A nanobody against a Pseudoalteromonas antitoxin domain

A tyrosine on one of the target's helices marked this site, where the nanobody's CDR1 and CDR2 met. The target was the antitoxin Xre/MbcA/ParS-like toxin-binding domain-containing protein from Pseudoalteromonas, possibly just one domain of it. All structures and outcomes here were computed, and no affinity was measured.

Target: MSQEQDAWEKFLSLCQKGFISCTFSDELTEVCGGDANVASVVYYHNKDNALKWMRSKVPALKDKTPAFCARSDMPLLKTVLMSFPC

Starting nanobody: QVQLVESGGGVVQTGDSLMLSCTVSGHDISTADSGWFRQTPRKQREFVAAIFHIDDFTIYGNSVKGRFTVSRDNAKNMVYLRMNSLKPEDTAVYFCAVKVPGEGGGAFFFNFDYWGQGTQVTVSS

The two are predicted to dock like this:
């Protein structure tokens, strides 16, 4: 396992811990295509604005919404959300 | 009105240590992600280190792992970068940056919202 993958797994664990306090976690997970790991990362960065962000066009997603990408191009959404700078 | 001011840069010798400080005003750093980046004249800006608002989790760029340590003092609202075993290739302008969750336009680490003006670190042979 690379050190980058180990750091990513630790970051995901932190996001999952923070997601426990999300009062709309089921709704966010559904909008994220049922992927709770993706939902936890979206919540980490956006907090109470997470559902709004999922419906907003994002330049890094080729001006598509994250919700659209969760249904039709999850690899693109994950690339944007789950890249570490190294 | 978040403002970041770096300090602690200077000229040092190979093998020396140096600590950079970043004073943050306008936001409580305990609820924000903080990072350090560096820029040399002929290269793209390079990620150095970050400290996350949950559990003080840290990550480091590959070129500085084991030599640099990022930390913060929430009571003073300051972020630090301790640089050990400095090399000439560490010569750069170092920038502090902050990402406030729920602000700005991005859900990824390179989209920091606020930046300082930078402090020069020069490492002589």
């Amino acid at each position: 396992m690379s050190q980058e993958q180990d750091a990513w797994e630790k970051f995901l664990s932190l996001c999952q811990k923070g997601f426990i306090s999300c009062t709309f976690s089921d709704e966010l997970t559904e909008v994220c295509g049922g992927d709770a790991n993706v939902a936890s990362v979206v919540y980490y960065h956006n907090k109470d604005n997470a559902l709004k962000w999922m419906r907003s066009k994002v330049p890094a997603l080729k001006d598509k919404t994250p919700a659209f990408c969760a249904r039709s191009d999850m690899p693109l959404l994950k690339t944007v959300l789950m890249s570490f700078p190294c | 009105q978040v403002q970041l001011v770096e300090s602690g840069g200077g000229v040092v010798q190979t093998g020396d240590s140096l600590m950079l400080s970043c004073t943050v005003s306008g936001h409580d750093i305990s609820t924000a992600d903080s990072g350090w980046f560096r820029q040399t004249p002929r290269k793209q800006r390079e990620f150095v280190a970050a400290i996350f608002h949950i559990d003080d989790f840290t990550i480091y760029g590959n070129s500085v792992k084991g030599r640099f340590t990022v930390s913060r003092d929430n009571a003073k609202n300051m972020v630090y970068l301790r640089m050990n075993s400095l090399k000439p290739e560490d010569t750069a302008v170092y920038f502090c940056a902050v990402k406030v969750p729920g602000e700005g336009g991005g859900a990824f680490f390179f989209n920091f919202d606020y930046w300082g003006q930078g402090t020069q670190v020069t490492v002589s042979s």

Numbering runs sequentially along each chain, without an antibody scheme. The tyrosine was target Y44. Binder CDR2 lay against it and against helical A7, K10, F11 and L14, while CDR3 stretched from target H45 and W53 to F84 and P85 near the C terminus. Each variant was made from the running best and compared with it, and all substitutions were in the binder.

1. G105Y/F109M changed CDR3, where G105 had no steady contact and F109 rested against target F11, H45 and F84. The pair came out behind in the prediction. Y105 only grazed target W53, K57 and V58, while M109 kept F84 and picked up P85 but left F11 and H45. Binder A107 and F108 also lost packing. The aromatic cluster seemed to have loosened, though neither substitution could be blamed alone.

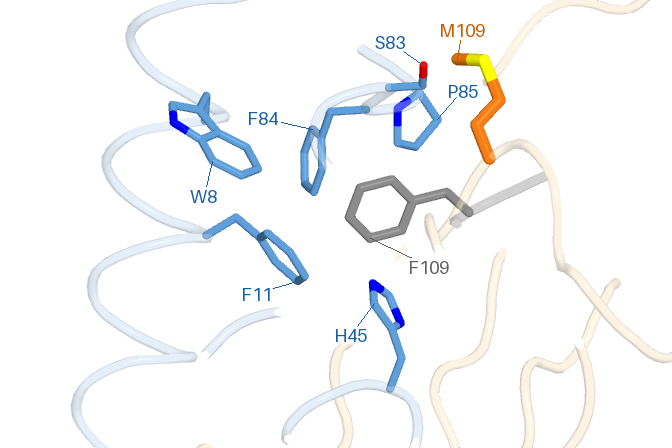
F109M with target F11, H45, F84 and P85, showing the old side chain in gray, the new one in orange and target residues in blue. Dashes in these pictures mark polar contacts in a single prediction; some don't hold up in repeat predictions, and the text doesn't count them.

2. G102D gave a side chain to a CDR3 glycine whose backbone hydrogen-bonded to target N49 and to the backbone of H45. Predicted affinity fell sharply, and the model could not place the variant reliably. So close an approach of main chains probably left little room for an aspartate, or needed a conformation that glycine adopts more easily.

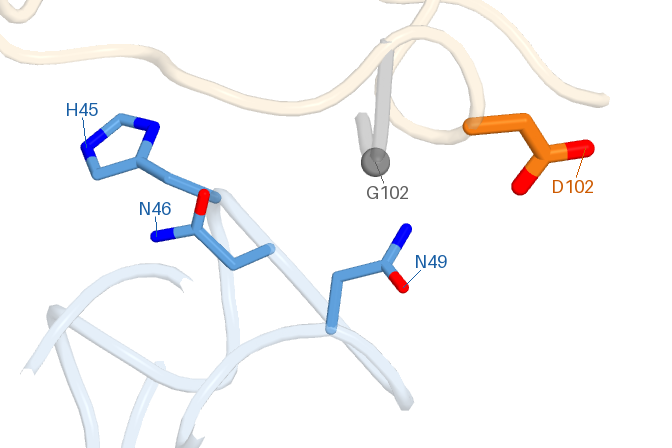
G102D beside target H45, N46 and N49.

3. D33G removed the CDR1 side chain that hydrogen-bonded to target Y44 and packed against it. This variant finished far behind in the prediction, with no dependable binding mode. A carboxylate is a good acceptor for a tyrosine hydroxyl, and losing it plausibly released an anchor.

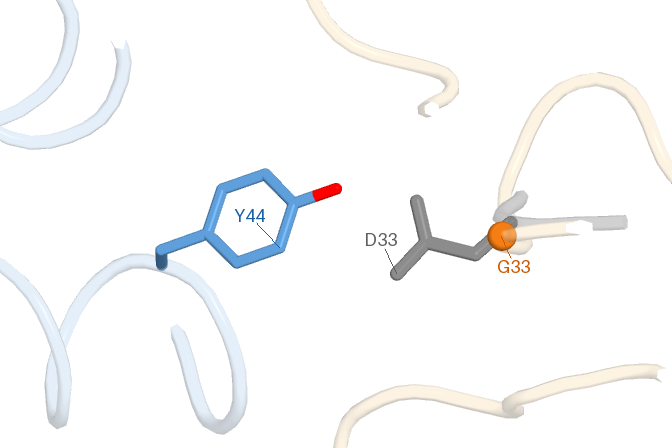
D33G and target Y44.

4. A107T enlarged a CDR3 alanine that sat against target H45 and W53. Predicted affinity dropped. The threonine no longer packed on H45 and only brushed W53, suggesting that a branched, partly polar side chain fitted these rings less well than a methyl group.

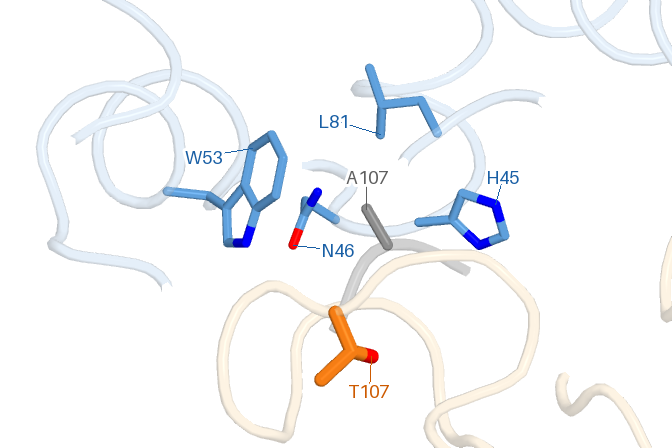
A107T among target H45, N46, W53 and L81.

5. P101A replaced the CDR3 proline lying against target K47. The prediction put it behind the running best. Alanine still reached K47, but binder F57 lost target A7 and binder A107 lost H45. Proline restricts the backbone, so its contribution may have been to hold the loop in shape.

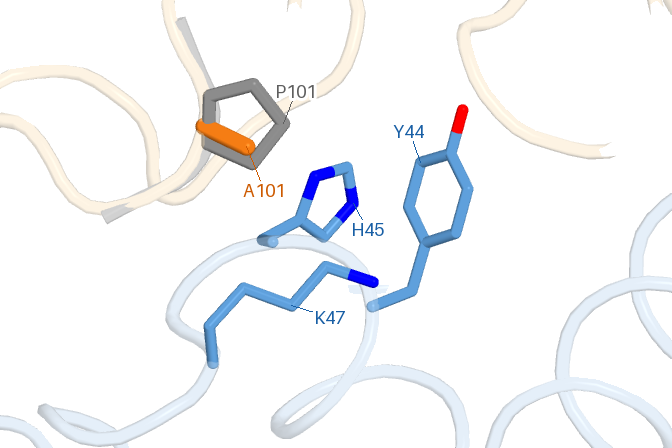
P101A near target Y44, H45 and K47.

6. I59G stripped away the CDR2 side chain covering target F84 and P85. A large fall in predicted affinity followed, and the pose became uncertain. Isoleucine suited those nonpolar rings, whereas glycine would presumably leave a gap and make the backbone more mobile.

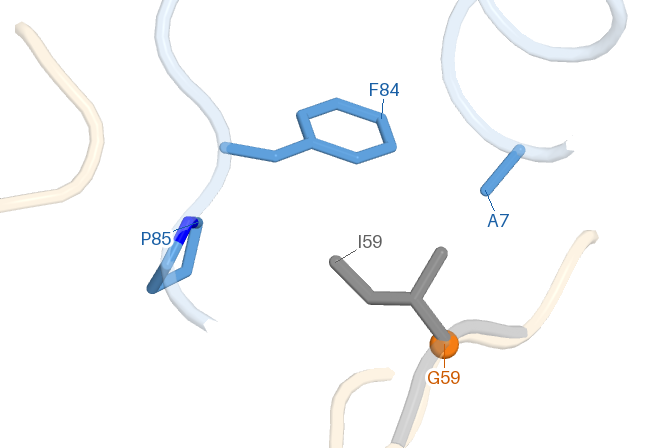
I59G laid onto the earlier design's pose, with target A7, F84 and P85.

7. D55T altered a CDR2 aspartate that touched target L14 and formed a salt bridge with K17. It came out behind in the prediction and lacked a trustworthy pose. The loss of negative charge or the branching close to the backbone could have been responsible, but there were no firm contacts to decide between them.

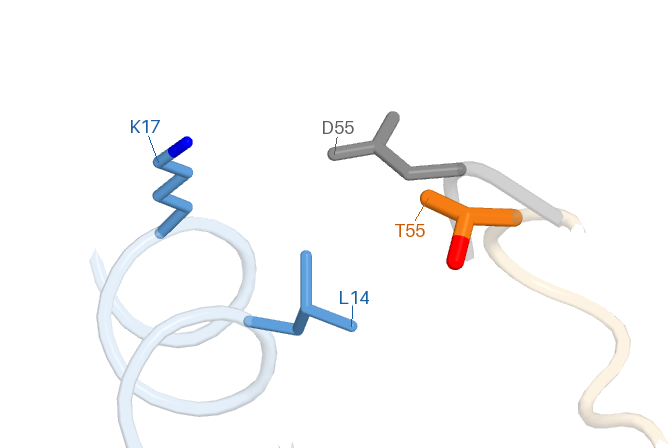
D55T with target L14 and K17.

8. F108D put a carboxylate where a CDR3 phenylalanine had leaned on target A60 and V80. Predicted affinity declined, and D108 made no lasting contact. A charged group is costly to bury against nonpolar side chains, which may have mattered more than the loss of the ring.

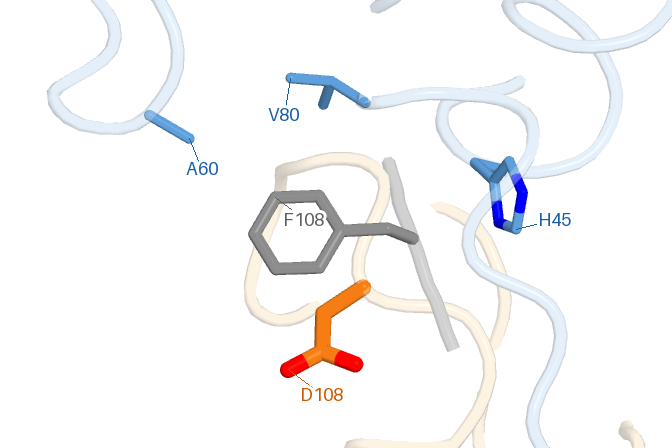
F108D near target H45, A60 and V80.

9. D33S returned to the aspartate bonded to target Y44, this time offering a hydroxyl. Like glycine, serine landed far behind in the prediction, without a settled pose. Being polar was apparently not enough, and the position seemed to need aspartate's reach, its charge or both.

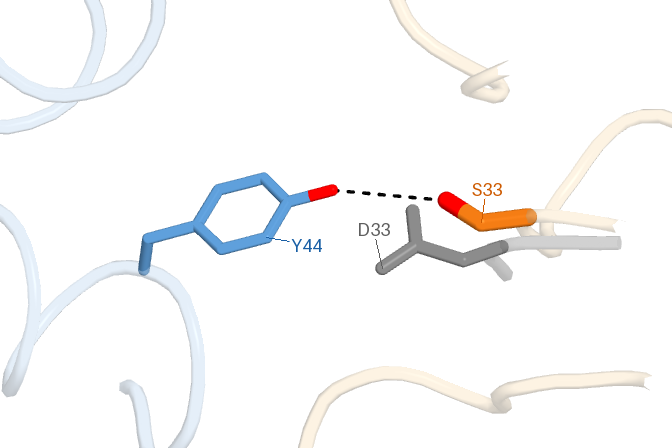
D33S and target Y44.

10. F52N exchanged the CDR2 ring that met target F11 for a small amide. Predicted affinity went down, and no convincing arrangement of the complex emerged. Asparagine was probably too polar to cover the hydrophobic face of F11.

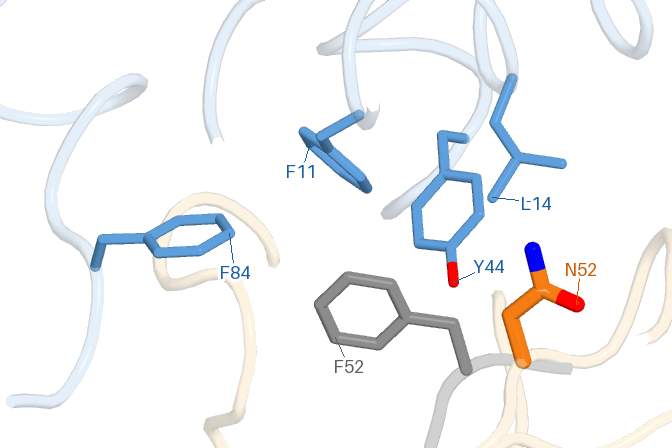
F52N with target F11, L14, Y44 and F84.

11. I54K/F108V changed a CDR2 isoleucine nestled against target L14 and Y44, together with the CDR3 phenylalanine on target A60 and V80. The combination trailed by a wide margin in the prediction, and its placement was unreliable. Putting lysine's charge into a hydrophobic contact was a plausible cause, but its effect could not be separated from that of the valine.

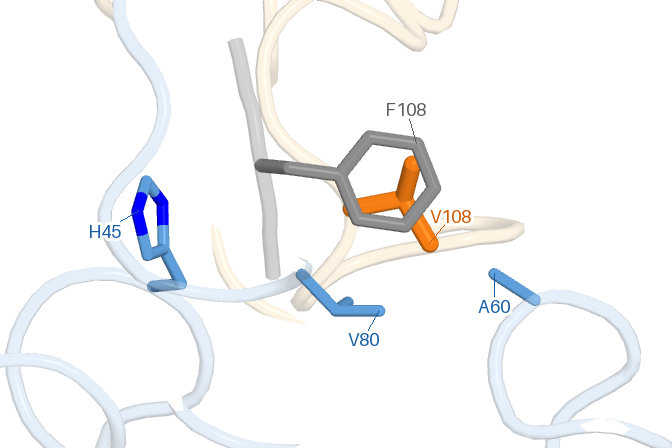
F108V laid onto the earlier design's pose, with target H45, A60 and V80.

12. F52L revisited the phenylalanine on target F11 with an aliphatic side chain. Predicted affinity rose, and this variant became the running best. L52 kept F11 and also reached target Y44, although the salt bridge from binder D55 to target K17 disappeared. Taken with the asparagine result, this suggested that the position wanted hydrophobicity, and that leucine's shape fitted between the target's rings better than another ring did.

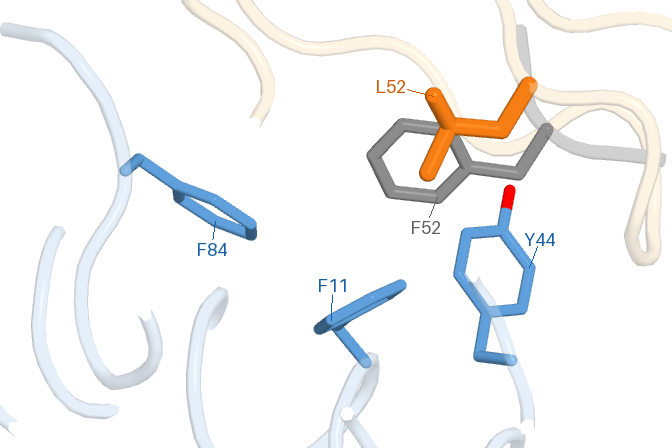
F52L among target F11, Y44 and F84.

13. F109M was now tried alone on the F52L background, where F109 contacted target F11, H45, F84 and P85. It came out behind in the prediction. Methionine held only F11 and F84, and binder F57 slipped off target A7, F11 and F84. The D55 salt bridge returned and the backbone of binder G106 bonded to target N46, but these gains apparently did not make up for the weakened hydrophobic core.

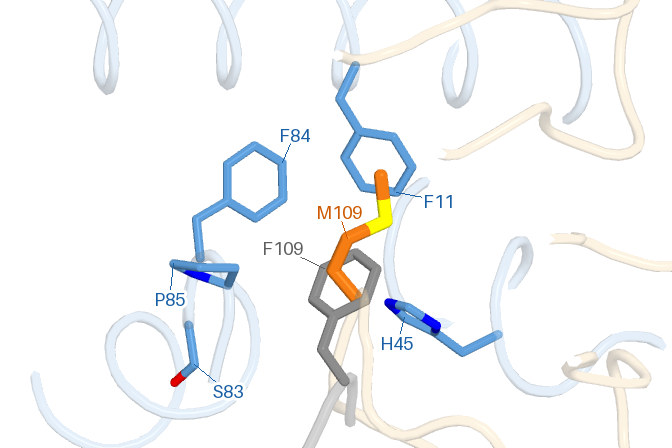
F109M with target F11, H45, F84 and P85.

14. G105Y, also alone, added a ring to the glycine that just skimmed target W53. Predicted affinity fell. The tyrosine made only glancing contact with W53 and V58, while binder F57 lost target A7 and F84, and the D55 salt bridge again reappeared. The extra bulk may have shifted the binder without finding a good surface of its own.

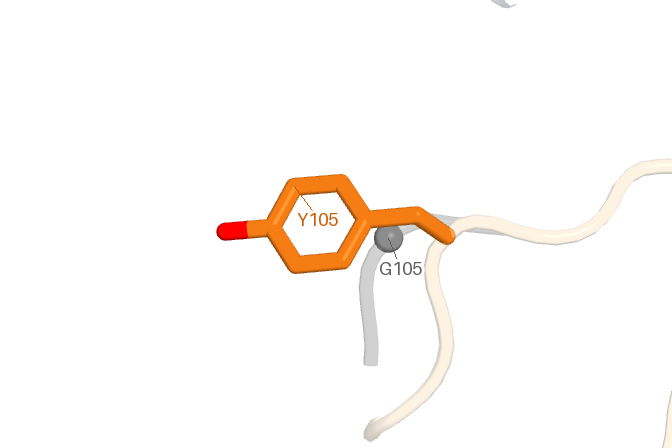
G105Y, with no target residue close enough to be drawn.

15. F110R introduced a long, charged side chain in place of the CDR3 phenylalanine resting on target P85. The variant came out ahead in the prediction and was carried forward with F52L. R110 still packed against P85 and added a hydrogen bond to the backbone of target F84. Elsewhere, binder K99 met target H45 and binder F109 gained Y44. Arginine probably suited this stretch because its aliphatic stem could cover the proline while its guanidinium donated to a backbone carbonyl.

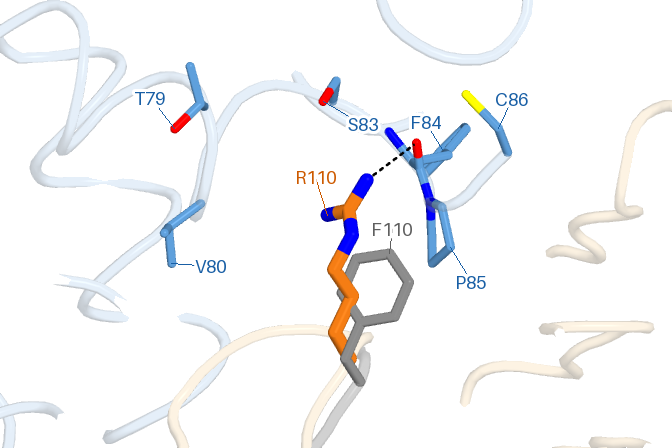
F110R alongside target T79, V80, S83, F84, P85 and C86.

16. F109M was tested on the F52L/F110R background, where the ring touched target F11, Y44, H45, F84 and P85. This time the fall in predicted affinity was steep. Methionine kept everything except Y44, a modest change that did not fully explain so large an effect. A flat, rigid ring probably filled this aromatic pocket better than a flexible chain touching much the same neighbours.

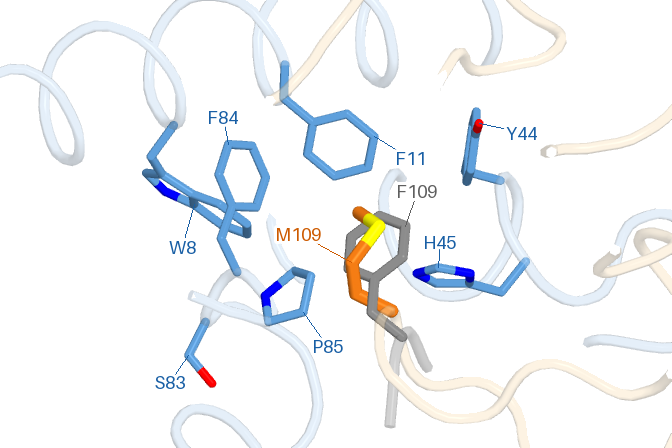
F109M surrounded by target F11, Y44, H45, F84 and P85.

17. D55E/F108G lengthened the CDR2 acid lying on target L14 and removed the CDR3 ring, which by then packed against target W53, V58, A60 and V80. The pair moved ahead in the prediction, and both substitutions joined the running best. E55 stayed on L14, and G108 made only faint contact with target H45, V80 and L81. Binder F57 lost L14, and binder A107 lost W53. These contacts did not explain the gain. Glycine may have let CDR3 settle differently, but neither substitution was tested alone.

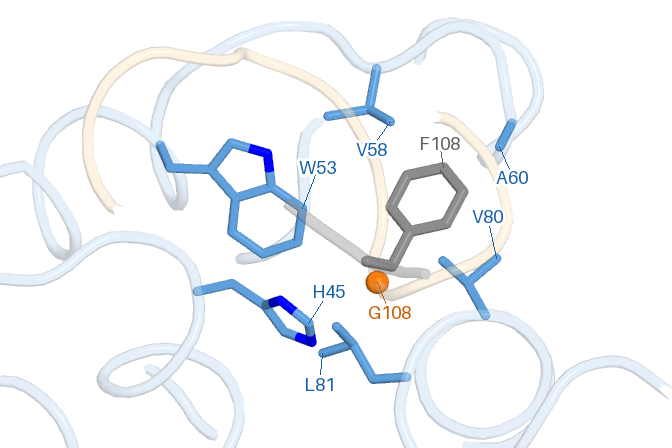
F108G with target H45, W53, V58, A60, V80 and L81.

18. G105Y was tried in this altered loop, where the glycine's backbone now hydrogen-bonded to target W53. Predicted affinity was essentially unchanged, and the running best kept its glycine. Y105 packed against target S56 instead of bonding to W53, perhaps an even trade. The same substitution had come out behind in the earlier prediction, so its cost seemed to depend on the surrounding design.

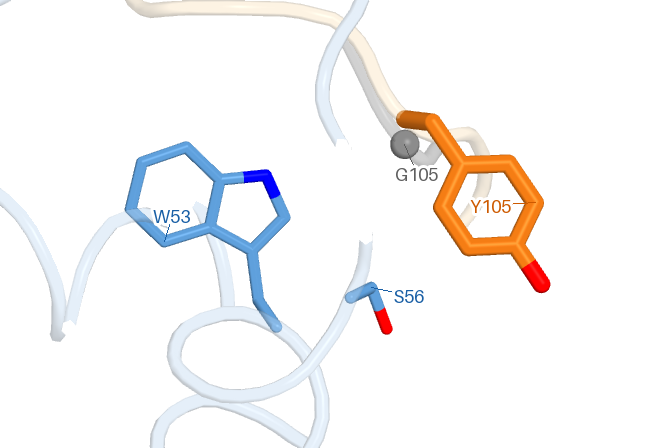
G105Y near target W53 and S56.

The best design overall was variant 17, carrying F52L/D55E/F108G/F110R. It came out far ahead of the start in the prediction, although its modelled interface was only moderately confident.

Final nanobody: QVQLVESGGGVVQTGDSLMLSCTVSGHDISTADSGWFRQTPRKQREFVAAILHIEDFTIYGNSVKGRFTVSRDNAKNMVYLRMNSLKPEDTAVYFCAVKVPGEGGGAGFRNFDYWGQGTQVTVSS

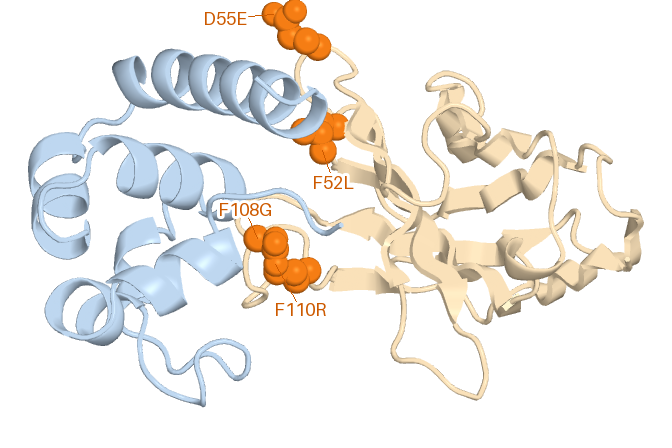
The final complex, with the target in pale blue, the binder in pale orange and the side chains that differ from the start as orange spheres.

Against this target, the predictions favored a hydrophobic core over F11, Y44, H45, F84 and P85. In the binder, that meant phenylalanine at 109, leucine at 52 and isoleucine at 59. Binder I54 and F57 extended the cover along the target's first helix, though neither was tested alone.

Around that core, the predictions favored precisely placed polar groups. Binder D33 held target Y44, and in the final model binder R110 hydrogen-bonded to the backbone of target T79, V80, S83 and F84, as well as to the S83 side chain. An acid at binder 55 was compatible with the best designs, even without its salt bridge to target K17. Elsewhere in CDR3 they favored proline at 101 and small residues at 102 and 107. In the final model, the backbone of binder G102 bonded to target H45 and N49, and those of G105 and G106 to target W53. Glycine at 108 was favored in company with E55.

The predictions argued against shortening binder 33 or 59, putting aspartate at 102 or 108, making 52 polar, introducing threonine at 55 or 107, and trading the ring at 109 for methionine. Tyrosine at 105 brought no predicted benefit in any background tried.